The target is a type II toxin-antitoxin system RelE/ParE family toxin from a Deltaproteobacteria bacterium.

Target sequence: MKITLTEAFQRDAKTLAAPEQAALLEVLLKIPASLKDLHRHQGLGLRKIHASGVFEARVGLGLRIVFGYRENEIFLHRVGTHEDVRRYLKSL

Starting nanobody, numbered sequentially along the chain: QVQLVESGGGLVQAGGSLRLSCGASGTIDSIIFMGWYRQASGKQRELVASIFSNGFTFYADSVKGRFTISRDNAKNTVYLQMNSLKPEDTAVYYCKALVSTSDGANAYWGQGTQVTVSS

In silico complex, binder last:
């Protein structure tokens, strides 16, 4: 499985405080296993949010990660607040 | 199948430096990211630094400016250069990696290496 960081994701991630960055890493460690059983991913809130294969998951208390998943490859698109994710989805 | 081996720990005086290494071996398609965690006696394990395959890094606030994480892709090895060490840096340092295999991706821990900083 390959994980790719987009430039947009990297810019978002640099704005996070260190505890938020640690929470992001913990979520990234769990995503591969959670993609095998989308109904049983308590705590992550992992769900498909767009027919093109776009997913979201919770990061800590106030953040979401948005990523693409296809053909055993993950593309990290954005990390931010619920409002940031909503704005991203409208731009698709 | 995948093993992580830490080295470079030891006893050092405050203000000194150490360089930790973590080598990954086994059947590996790619290493997605590697990082260092530490656990002081009686405390929770905490992230110190991590580095992704493309060179993107995270650092804990307590180590920014003093510690530098780097990687050698040819050797599947990550390094932690620790400068200006303080007694509060005393801990067991663990390497962790998210490793891609044919079946997916899994996380692995090393066994840890002790770092002790005396005043």

All structures and outcomes here were computed, and none was tested experimentally.

## Mutant 1: F33R and L98E

In the starting design, the first reference, binder Phe33 in CDR1 lay against target Leu25 and Leu29, and binder Leu98 in CDR3 also met Leu29. Together, F33R and L98E were predicted to be severely damaging. The nanobody could no longer be placed reliably, probably because charges suited this leucine patch poorly, though neither edit could be blamed alone.

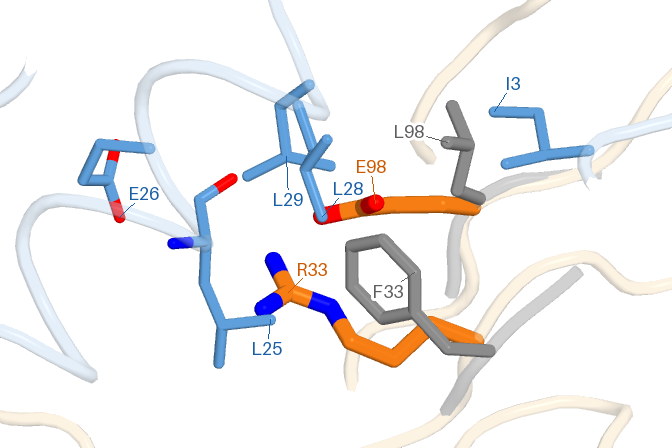
F33R and L98E laid onto the reference pose near target Leu25, Glu26 and Leu29, with old side chains gray, new ones orange and target residues blue. Here and below, any dashes link polar atoms that lie close in one sampled model; some don't hold up in repeat predictions, and the text doesn't count them.

## Mutant 2: S100A

Binder Ser100 in CDR3 hydrogen-bonded to the backbone of target Met1. S100A was predicted to impair binding greatly. Alanine only grazed Met1, apparently giving up the hydroxyl's bond with nothing in return.

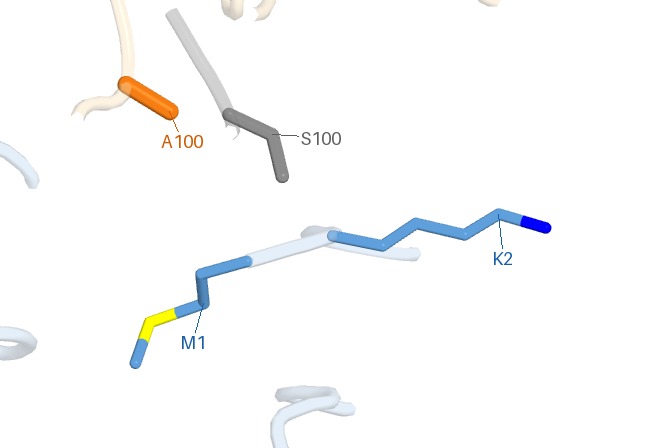
S100A beside target Met1 and Lys2.

## Mutant 3: S100T

S100T added a methyl group to the same binder serine, the partner of target Met1. The edit was predicted to be damaging, though less so than alanine. Threonine hardly reached Met1 and made no hydrogen bond, perhaps because its branch turned the hydroxyl away.

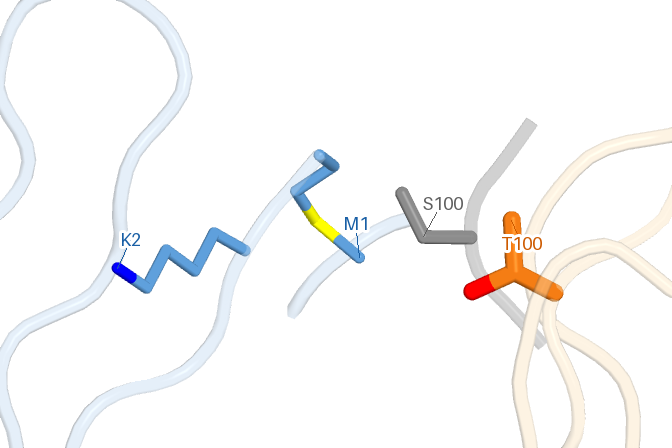
S100T beside target Met1 and Lys2.

## Mutant 4: L98T

L98T put threonine where binder Leu98 rested on target Leu29. Predicted binding was badly impaired, and no dependable pose emerged. The shorter, more polar side chain probably could not cover that hydrophobic surface.

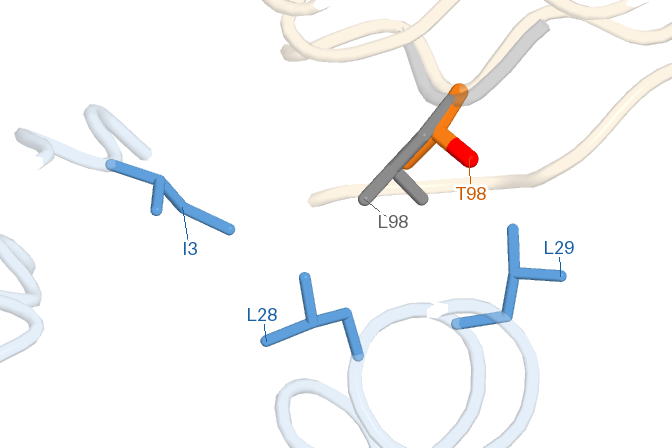
L98T laid onto the reference pose near target Ile3, Leu28 and Leu29.

## Mutant 5: S100Y

S100Y replaced the binder serine bonded to target Met1 with an aromatic residue. It was predicted to be advantageous, and this mutant became the reference. Tyr100 nestled among target Met1, Ile3, Leu28, Pro32 and Ile74 and hydrogen-bonded to the Leu28 backbone. Filling that hydrophobic site while finding a new polar partner likely more than repaid the lost bond.

Elsewhere, binder Leu47, Leu98 and Ala105 picked up target Gln21, Leu28 and Leu29, respectively. Binder Phe33 and Lys96 left target Leu29, and binder Tyr37 lost its hydrogen bond to target Glu26.

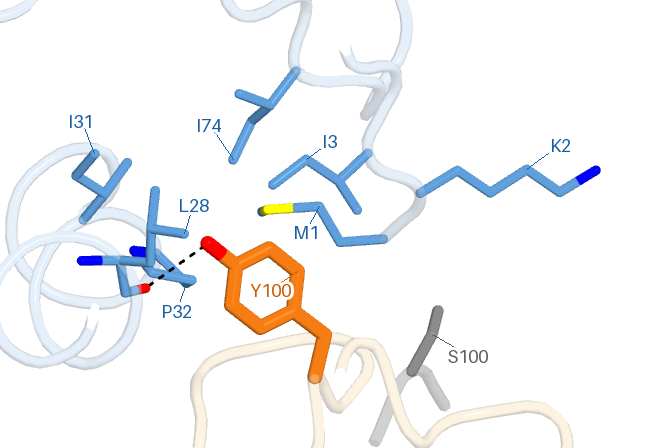
S100Y among target Met1, Ile3, Leu28, Pro32 and Ile74.

## Mutant 6: N54R and F56V

In CDR2, binder Asn54 brushed target Leu5 and Gln10, while binder Phe56 covered both along with Ala13 and Lys14. Combining N54R with F56V was predicted to be highly damaging. The nanobody adopted a different pose, with its Arg54 against target Ser91 and Leu92 and its Val56 against Leu92. CDR2 presumably no longer fitted its old site, but the two effects could not be separated.

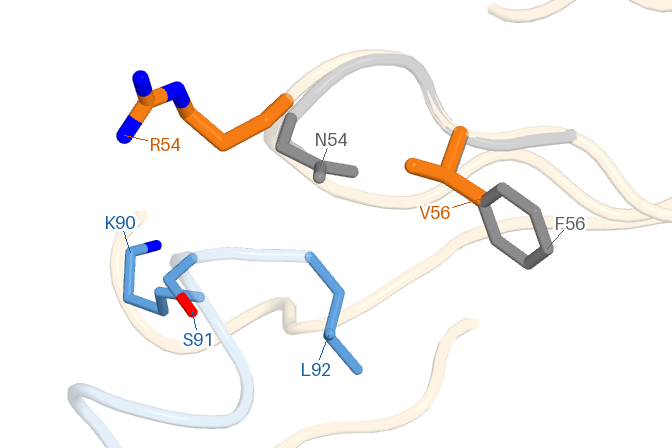
N54R and F56V near target Lys90, Ser91 and Leu92, with the old binder laid onto the new pose.

## Mutant 7: F33L and A105D

F33L changed the binder ring touching target Leu25, and A105D the CDR3 alanine touching target Leu29 and Pro32. The pair was predicted to impair binding sharply. Binder Leu33 still met Leu25, but Asp105 had no stable partner, and binder Leu47 lost target Gln21. A carboxylate facing nonpolar residues was a plausible cause, although losing the ring may also have mattered.

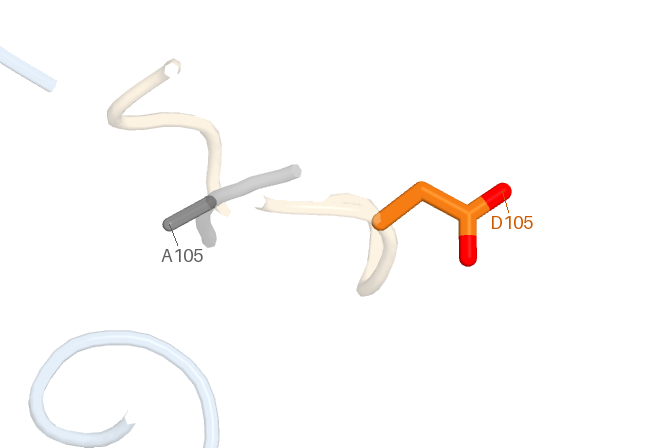
A105D, with the old binder laid onto the new pose and no target residue close enough to draw.

## Mutant 8: F56L and S102A

Binder Phe56 spanned target Leu5, Gln10, Ala13 and Lys14, whereas binder Ser102 in CDR3 only skimmed target Met1 and Asn72. F56L with S102A was predicted to improve binding, and both edits entered the reference. Leu56 retained only target Lys14, Ala102 lightly touched target Met1, Lys36 and Asn72, and binder Leu47 lost target Gln21. These contacts did not explain the gain or show which edit supplied it.

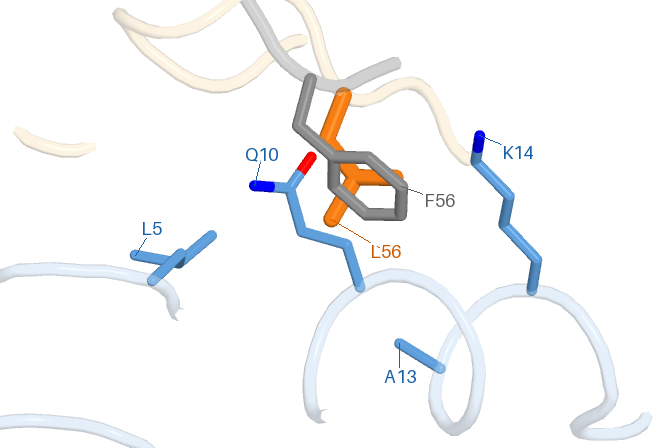
F56L beside target Leu5, Gln10, Ala13 and Lys14.

## Mutant 9: G104S

G104S gave a side chain to binder Gly104, which sat in CDR3 just within reach of target Pro32 and Ala33. The change was predicted to be damaging. Serine kept only a faint contact with Pro32; the loop may have needed glycine's backbone freedom.

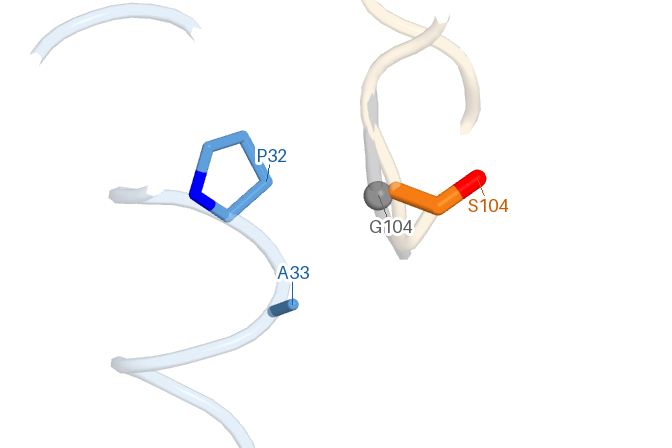
G104S beside target Pro32 and Ala33.

## Mutant 10: F58L

Binder Phe58 in CDR2 contacted target Ala13, Gln21, Leu24 and Leu25. F58L was predicted to be advantageous and was carried forward. Leu58 sat against target Ala13, Lys14 and Gln21. Binder Asn54 and Leu56 now engaged target Leu5 and binder Leu47 regained Gln21, although binder Phe52 lost target Leu28. The smaller hydrophobe may have let its neighbors settle closer.

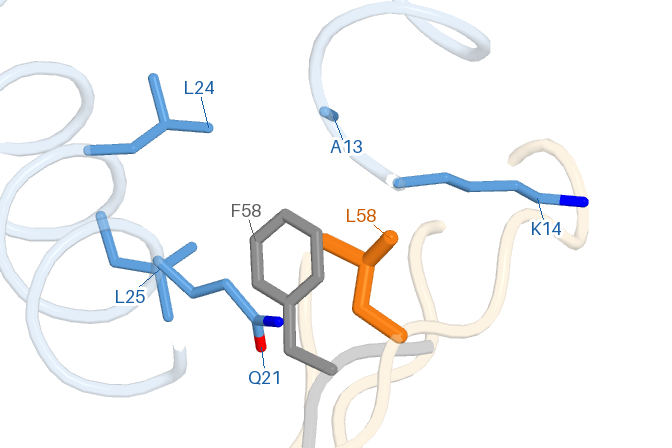
F58L among target Ala13, Lys14, Gln21, Leu24 and Leu25.

## Mutant 11: A107D

A107D replaced the binder's CDR3 Ala107, which lay on target Leu29. A large impairment of binding was predicted, with no trustworthy pose. Aspartate was probably costly to bury against leucine, and nearby target Glu26 may have repelled it.

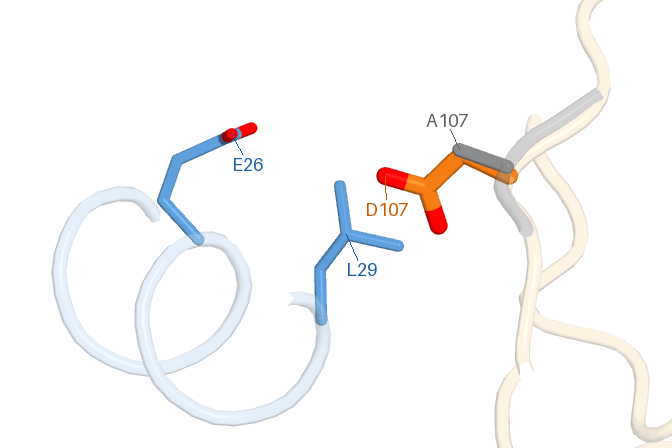
A107D laid onto the reference pose near target Glu26 and Leu29.

## Mutant 12: A102L

Binder Ala102 made glancing contact with target Met1, Lys36 and Asn72. A102L was predicted to be tolerated, without gain, so the reference stood. Leu102 hydrogen-bonded to Asn72 through its own backbone, suggesting that the larger side chain added little.

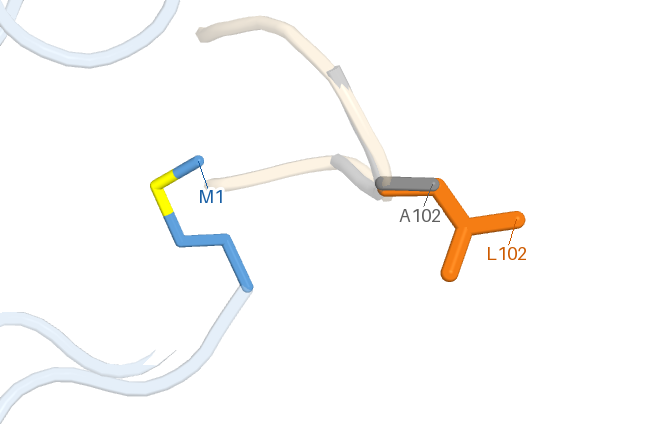
A102L beside target Met1.

## Mutant 13: I32T and L56V

Binder Ile32 in CDR1 leaned on target Ile3, and binder Leu56 on target Leu5, Gln10 and Lys14. I32T plus L56V was predicted to be very damaging. The placement became uncertain. Both edits shortened hydrophobic side chains, and either could have loosened the fit.

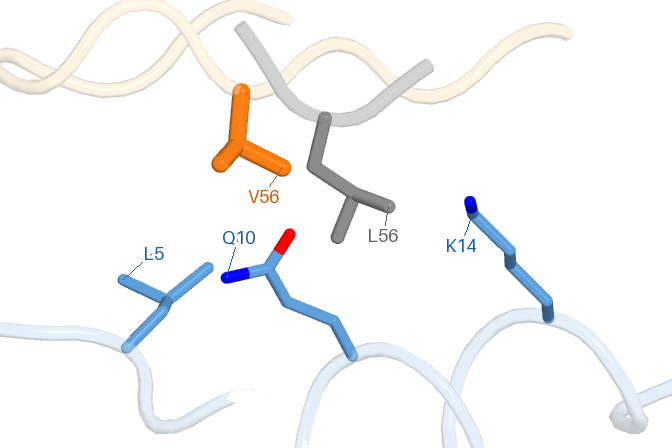
L56V beside target Leu5, Gln10 and Lys14.

## Mutant 14: L58N

L58N introduced an amide where binder Leu58 met target Ala13, Lys14 and Gln21. It was predicted to impair binding severely. Asn58 hydrogen-bonded to the backbone of target Leu16, but the pose shifted, separating binder Leu47 from target Leu25 and binder Asn54 and Leu56 from target Leu5. The new bond apparently could not replace nonpolar packing.

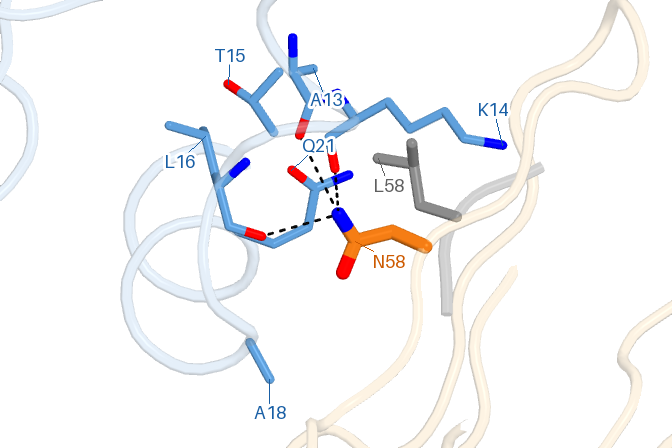
L58N among target Ala13, Lys14, Leu16 and Gln21.

## Mutant 15: A102F

A102F placed a ring at binder Ala102, on the fringe of target Met1, Lys36 and Asn72. Predicted binding was essentially unchanged, and the reference kept alanine. Phe102 lay against Asn72 and bonded to it through its own backbone, but this site was probably too peripheral to matter much.

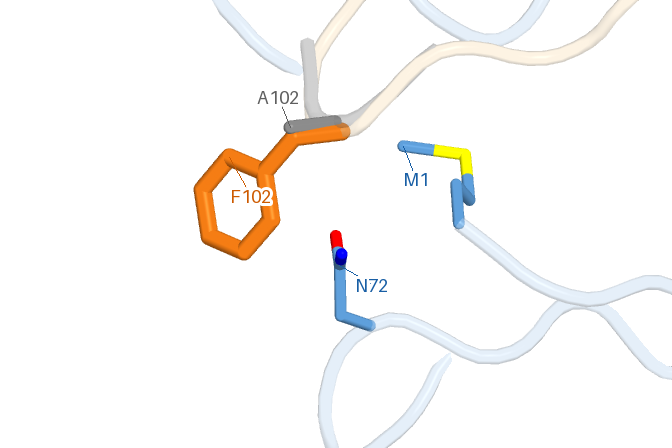
A102F beside target Met1 and Asn72.

## Mutant 16: L56I

L56I swapped binder Leu56, in contact with target Leu5, Gln10 and Lys14, for its isomer. The edit was predicted to be strongly damaging, leaving no reliable binding mode. With size and hydrophobicity conserved, branching next to the backbone was the likely problem, consistent with both mutants that carried valine here.

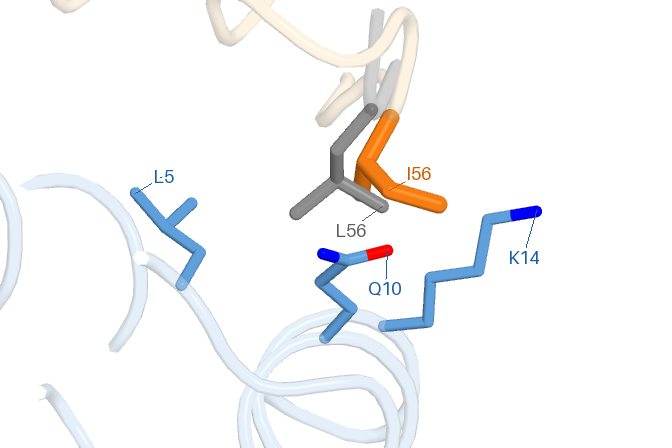
L56I beside target Leu5, Gln10 and Lys14.

## Mutant 17: D103G

D103G removed the side chain of binder Asp103 in CDR3, which rested against target Lys36. This was predicted to be tolerated, though no better, and was not kept. Glycine lightly brushed target Pro32, Ala33 and Lys36, so the aspartate contact seemed dispensable.

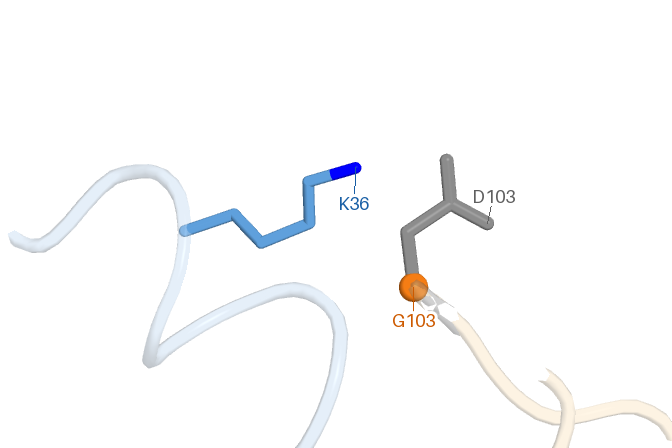
D103G beside target Lys36.

## Mutant 18: L58A

L58A trimmed the binder leucine touching target Ala13, Lys14 and Gln21 to a methyl group. Predicted binding was greatly impaired. Ala58 reached only Gln21. Binder Phe52 regained target Leu28, but binder Leu47 lost target Leu25, and binder Asn54 and Leu56 lost target Leu5. The same losses with asparagine suggested that nonpolar bulk here supported the surrounding interface.

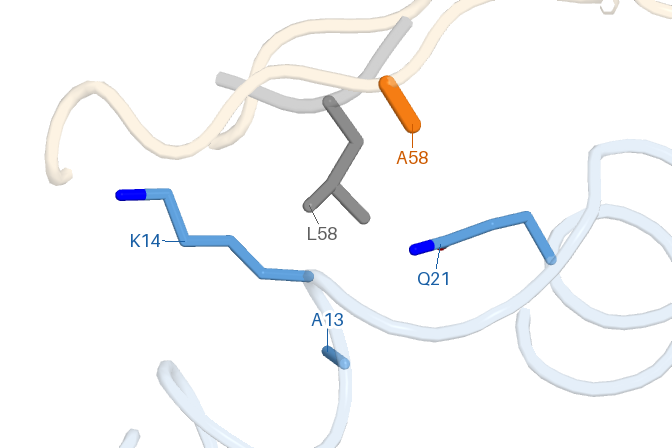
L58A beside target Ala13, Lys14 and Gln21.

## What the predictions favored

The best design was mutant 10, carrying F56L, F58L, S100Y and S102A. It had a confidently modelled interface and was predicted to bind far better than the starting nanobody.

Final sequence: QVQLVESGGGLVQAGGSLRLSCGASGTIDSIIFMGWYRQASGKQRELVASIFSNGLTLYADSVKGRFTISRDNAKNTVYLQMNSLKPEDTAVYYCKALVYTADGANAYWGQGTQVTVSS

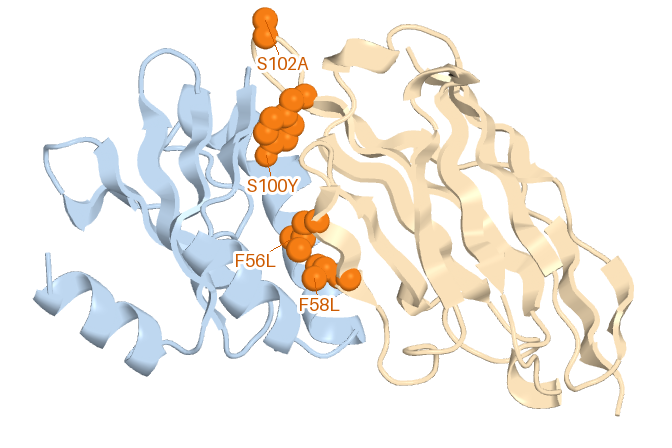
The final complex, with the target pale blue, the binder pale orange and side chains that differ from the start as orange spheres.

The predictions favored closely fitted nonpolar side chains over target Ile3, Leu5, Leu25, Leu28, Leu29 and Pro32. In the binder's CDR3, that meant tyrosine at 100, combining burial with a hydrogen bond to the target backbone, alongside Leu98, Ala105 and Ala107. In CDR2, leucine did best at 58 and was clearly preferred to isoleucine at 56.

Binder Ile32, Phe33, Leu47 and Phe52 completed the hydrophobic face, though none was edited alone. Around it, binder Lys96 formed a salt bridge with target Glu26, and the backbones of binder Tyr59 and Thr101 bonded to target Gln21 and Met1, respectively.

Binder positions 102 and 103 accepted the substitutions tried, while 104 favored glycine over serine. The predictions argued against adding charge facing the target's leucine patch, shrinking binder Leu58 or Leu98 or making them polar, placing alanine or threonine at 100, and using a beta-branched side chain at 56.